Engineer: A tyrosine stands out on a loop of this site, near helices rich in lysine and arginine. The target is a protein-glutamate O-methyltransferase from Halobacteroidaceae, possibly just one domain of it.

Target sequence: MTLNFTEFRKRASRNINIDLSSYKTKRVKRRINSLMDKNDIKDYNECLDLLKTDKDFKKEFLDHFTINTSEFFRNPKNFNYLKEEVFPELFEHNNKVKIWSAACSDGSEPYTLAIILNELGINPRRFEILATDIDHQILKTAKKGIYNENSVKKTETAILNKYFTEQNDRYVLDPKIKNKVNFKQHNLLTDSYRSKWNLILCRNVFIYFTKETKKKITQKLSNALIKDGFLFLGNTEYLLKPDSYGLTKEYTSFYRR

Starting minibinder, 63 residues: HIDVQALTDDDVRDLLARMGVDDPDNIGFIVRLVRDYKNGDDMSDHLLDIHDDYIDLFNEVAQ

Folding the sequences together gives this model.
């Protein structure tokens, strides 16, 4: 009996513990069909069988949906705004600043935050950084703190030399920076949210969600912020009616509660 | 429902303005992105995802 896409998506979602119906159907179908073609998989029955029985294929399947290319200082202009405007305000008004990097991928985003805070001379006891992702395997990678040249291509030379050691075409992040970030697996769609965040980053993941899912998650993120806390989105991600979530656009990709 | 092949660069700029997008670099990027899509240029999955998201936003703002 040959599965159609809809039934495959439901069964695959259960196997990988990710609700693929929360993502745009066009993206999901394109990614799955591309993966099936790459692996000479004839139909969704075979694809599902491989998901159940082949650990390497399951990892490759998950990587196709959850891992995005990431890099330190992704959109340097926005991180400069964070450094020069947002962090100074947060630390002026709060004894401790709670920061959540949601969908953190390989960890370059939360580590960028830790580097900026260290450059600002902020006492580590005055902040905490929680970094989360749905993909358990990418979190294992993130904890290692080892990156290729492409991941650090937008990092200023002085910062790169200060915080990384080059080894065999890899860049190894200073353990003092790694120790400032806590990693945890978290599903934005199904898991509860901690509250009273001063800053939440949720960058470059909204473009994959359906409109309904994006609205739901945006409201949950806004509710998790303190008053006057900030939501930081990807540079090309845009909220049409931020006031409907209790948010005001402050700068490109930055919204204040 | 927007017909992407019928969108001119100026149509895209108008839609972005109606959305409140005011960063010149982002405006230029999205205008080029839609143009590349219309021309059938090879685009990465990431660029296609951004394109599709903006077409969805355009449809919403055009209502």

Analyst: That tyrosine is the target's Y238. The structures and binding effects we discuss all come from computational prediction, not from experiments.

Engineer: What does the first step, G20A+V21I+N26E, do to the binder?

Analyst: It is predicted to impair binding severely, leaving no reliable placement on the target. Originally, loop residues G20 and V21 meet the target's Y238, while N26 in helix 2 hydrogen-bonds to the target's N235. A stiffer, bulkier loop or the new charge could be responsible, but their effects cannot be separated.

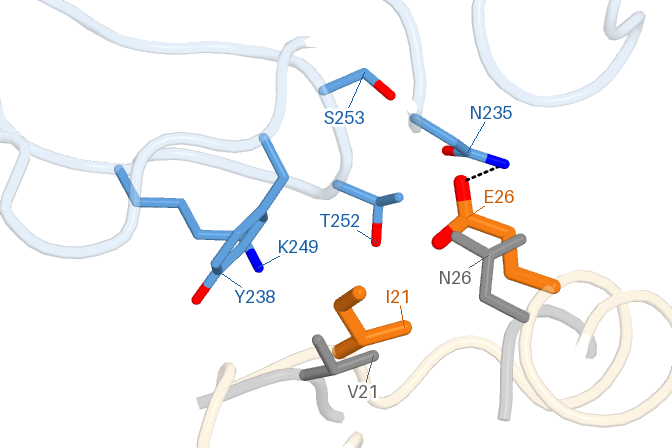
N26E and V21I near the target's N235 and Y238, with old side chains gray, new ones orange and target residues blue. Each close-up shows one of several predicted models, with close polar atoms joined by dashes; a bond that most other predictions lack is treated as absent in the text.

Engineer: And D56E, in helix 3?

Analyst: Predicted binding is about the same. Either acid forms a salt bridge with the target's K24, and glutamate's extra contact brings no clear gain. We keep aspartate.

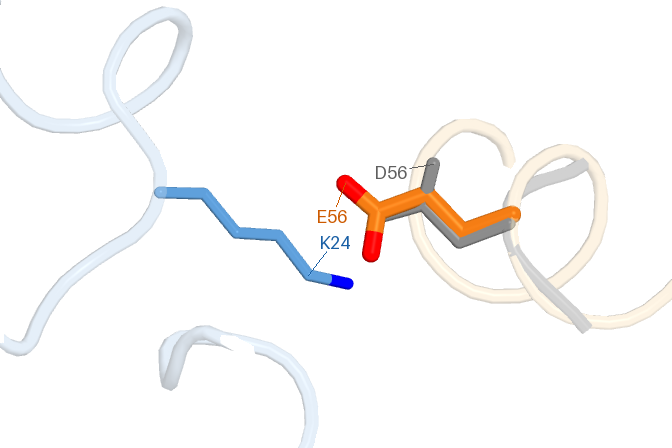
D56E beside the target's K24.

Engineer: What about its neighbor, with L57M?

Analyst: No real change in binding is expected. Leucine rests against the target's L240, and flexible methionine reaches Y238 as well, while binder D52 loses some contact with the target's K26. Leucine stays.

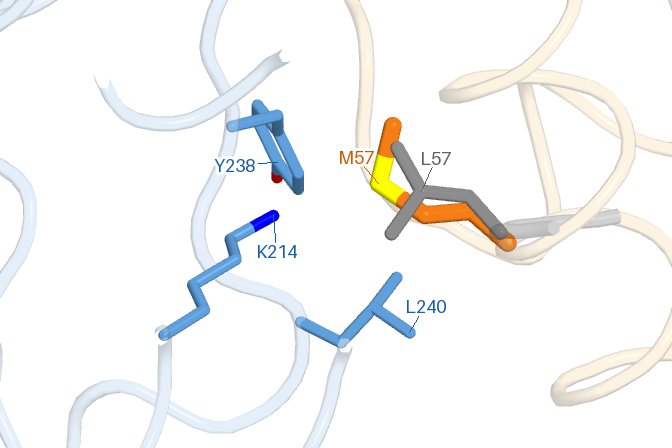
L57M with the target's K214, Y238 and L240.

Engineer: How does M19A+D23E+L48D fare?

Analyst: It is predicted to impair binding greatly, and no trustworthy complex emerges. In the current lead, M19 touches the target's Y238 and L240, D23 hydrogen-bonds to its T252, and L48 lies against its R30. Losing two hydrophobic side chains may hurt, though no single substitution can be blamed.

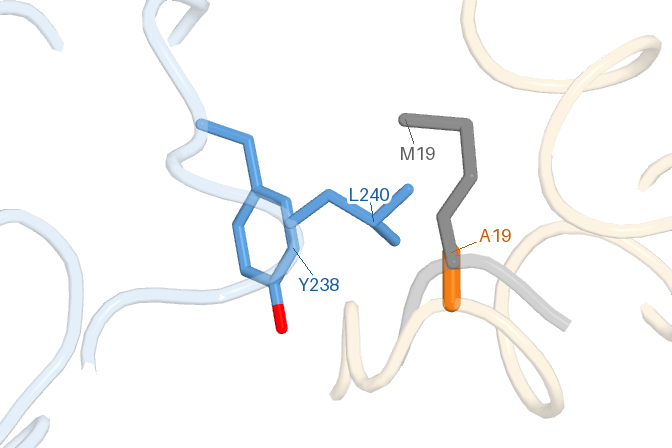
M19A near the target's Y238 and L240.

Engineer: And D23N+F29M+L48P?

Analyst: The model predicts heavily impaired binding, with the arrangement left uncertain. This step alters the same T252 and R30 contacts, plus F29's contact with the target's T236. Proline could disrupt helix 3, but it is not tested alone.

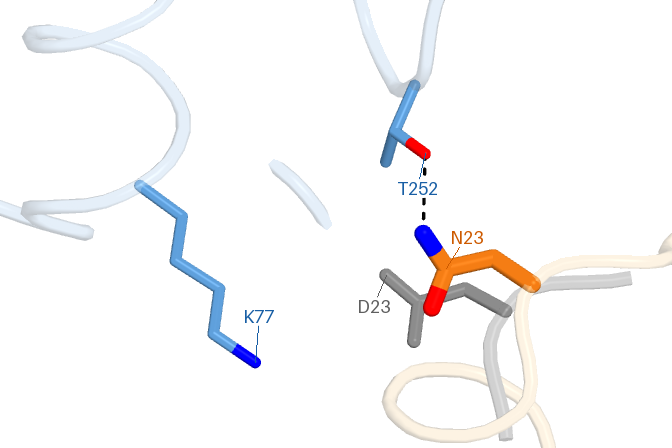
D23N near the target's K77 and T252.

Engineer: What happens with M19L, in helix 1?

Analyst: It is predicted to impair binding. Methionine sits against the target's L240 and hydrogen-bonds through its backbone to Y238, whereas leucine only grazes L240. The longer, unbranched chain probably fits better.

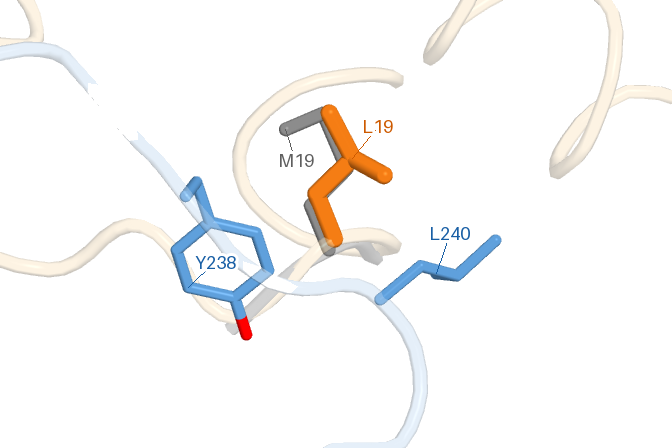
M19L beside the target's Y238 and L240.

Engineer: Back in helix 3, what does D45E do?

Analyst: Binding comes out essentially unchanged in the prediction. Aspartate forms salt bridges with the target's R30 and R31, while glutamate merely brushes them and S34. Those bridges may contribute little, but D45 is retained.

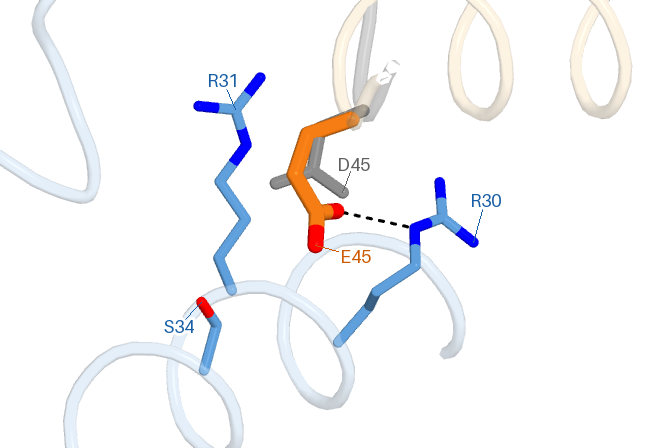
D45E with the target's R30, R31 and S34.

Engineer: And E60Q, near the end of that helix?

Analyst: This substitution is predicted to impair binding. Both side chains touch the target's K211 and L240, but binder D23 loses its hydrogen bond to T252. A negative charge near K211 plausibly helps, although the local contacts don't settle it.

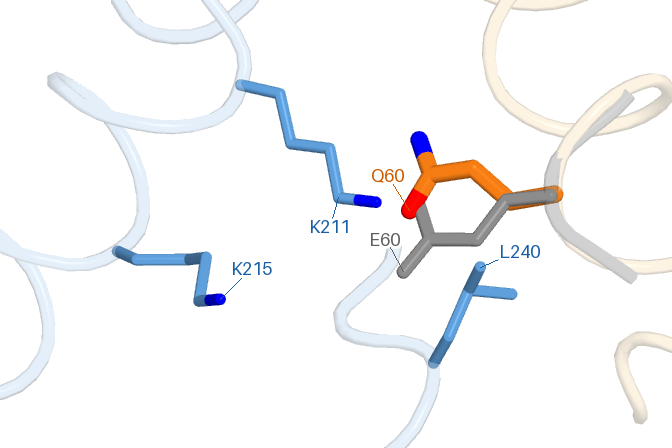
E60Q among the target's K211, K215 and L240.

Engineer: What comes of D49E?

Analyst: Impaired binding is the prediction. Aspartate pairs with the target's R27, R30 and R31, and glutamate only with R27. Binder H46 gains a hydrogen bond to the target's Y208, but L48 loses touch with R30. The longer chain may fit poorly here.

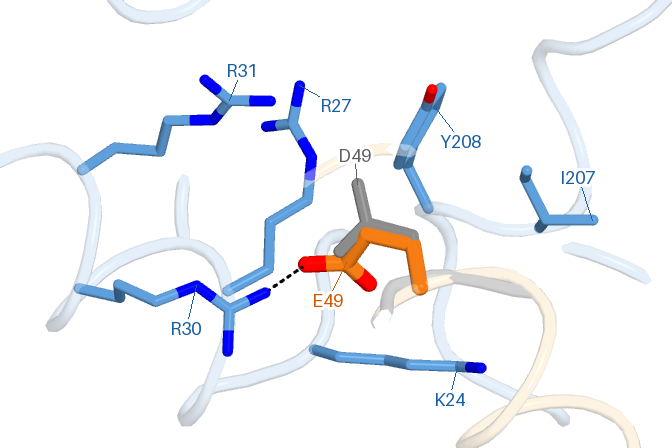
D49E near the target's R27, R30, R31 and Y208.

Engineer: How about F29Y, in helix 2?

Analyst: It makes little difference to predicted binding. Either ring lies against the target's T236, and the hydroxyl adds no hydrogen bond across the interface. Phenylalanine remains.

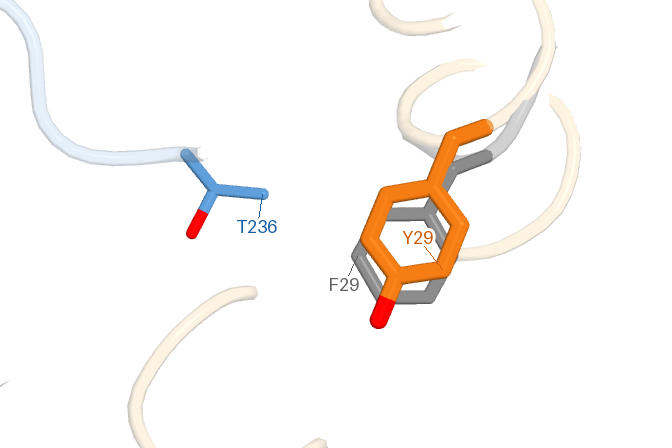
F29Y beside the target's T236.

Engineer: And D49A?

Analyst: It is predicted to improve binding, and it becomes the current lead. Position 49 gives up its three salt bridges, and alanine nestles against the target's I207 and Y208. Binder D45 picks up R27 and H46 bonds to Y208, although L48 and D52 lose R30. I infer that a small nonpolar group suits this patch better than a charge that must shed water.

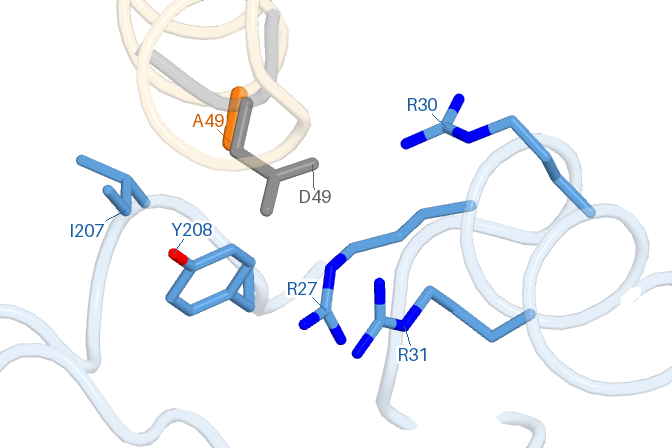
D49A with the target's R27, R30, R31, I207 and Y208.

Engineer: From that design, what does N26S do?

Analyst: The model expects it to impair binding. Asparagine hydrogen-bonds to both the backbone and side chain of the target's N235. Serine, probably too short, only skims N235 and T252.

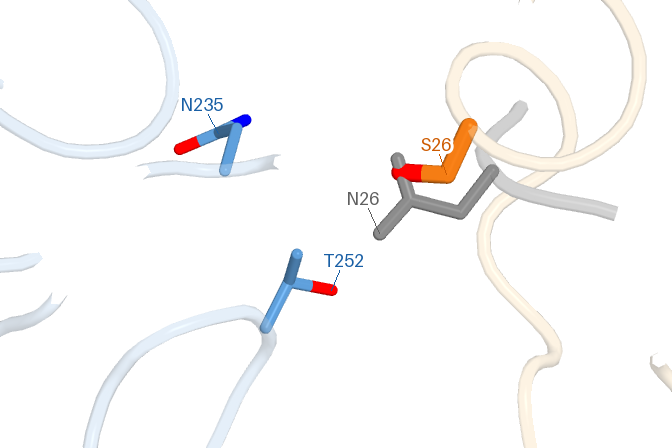
N26S near the target's N235 and T252.

Engineer: What about A49V?

Analyst: Valine is predicted to impair binding relative to alanine. It keeps the target's I207 and Y208 and adds R27, while binder D45 loses some contact with that arginine. With aspartate and glutamate also trailing alanine, space seems tight. Valine is also less comfortable in a helix.

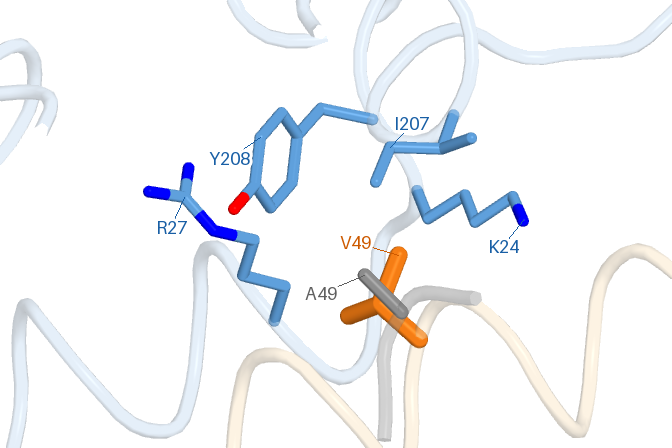
A49V among the target's K24, R27, I207 and Y208.

Engineer: And L57F?

Analyst: It is predicted to impair binding drastically, with no dependable docking to inspect. Leucine and methionine both fit beside the target's L240, so the broad, rigid ring may be too bulky.

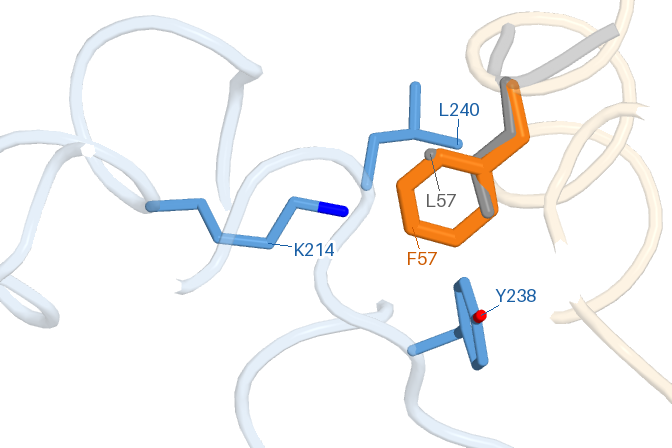
L57F laid onto the earlier design's pose, near the target's K214, Y238 and L240.

Engineer: What does H46E+D53Y+Y54H do?

Analyst: Together, these helix 3 substitutions are predicted to improve binding, giving a new current lead. Position 46 trades hydrogen bonds with the target's R74 and Y208 for a salt bridge to R74. Position 53 gives up salt bridges with the target's K24 and K214, and its new ring contacts F206, I207, E237 and Y238, hydrogen-bonding to the Y238 backbone. At 54, histidine keeps touching the target's T236 but exchanges a bond to that backbone for one to Y238. Binder M19 and G20 lose their backbone bonds to Y238. Better coverage of the hydrophobic patch may explain the gain, but the three share the credit.

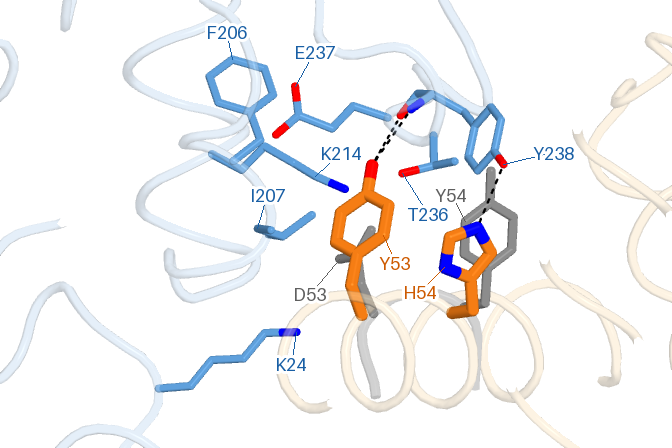
D53Y and Y54H with the target's F206, I207, T236, E237 and Y238.

Engineer: How does D56E behave in this background?

Analyst: Predicted binding again hardly moves. Both acids pair with the target's K24, so aspartate stays.

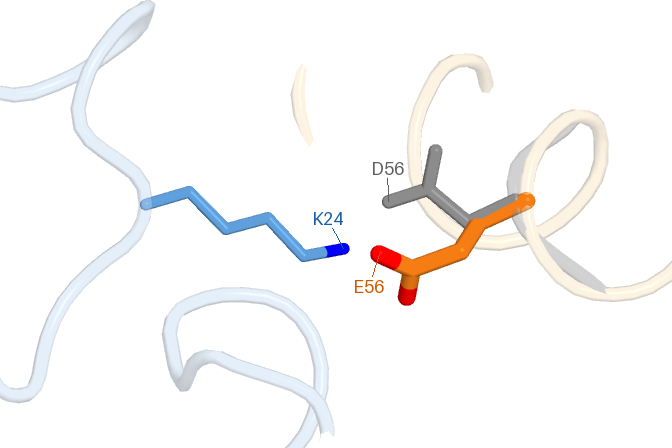
D56E next to the target's K24.

Engineer: Which design is best overall?

Analyst: The one carrying H46E+D49A+D53Y+Y54H. It is predicted to bind far better than the start, with a confidently modelled interface.

Final sequence: HIDVQALTDDDVRDLLARMGVDDPDNIGFIVRLVRDYKNGDDMSDELLAIHDYHIDLFNEVAQ

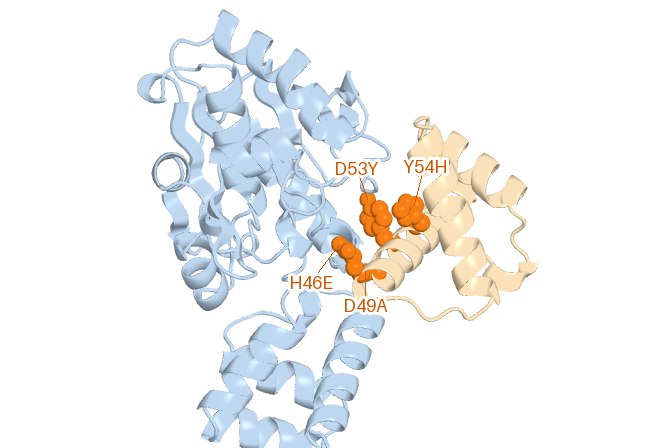
The whole final complex, with the target pale blue, the binder pale orange and side chains that differ from the start as orange spheres.

Engineer: So what does this target want from a binder?

Analyst: The predictions favor close coverage of the target's I207, Y208, Y238 and L240. On the binder, that means small alanine at 49, methionine at 19, and leucine or methionine at 57. Y53 and H54 around the target's Y238 are favored as a set with E46 facing its R74. Binder N26 supplies paired hydrogen bonds to the target's N235, and either aromatic tried at 29 suits its T236.

The predictions also favor glutamate at 60 near the target's K211, while either acid serves at 45 and 56. They argue against anything larger than alanine at 49, phenylalanine at 57, leucine at 19, serine at 26 and glutamine at 60. Even on this basic surface, a snug fit can be worth more in the model than additional salt bridges.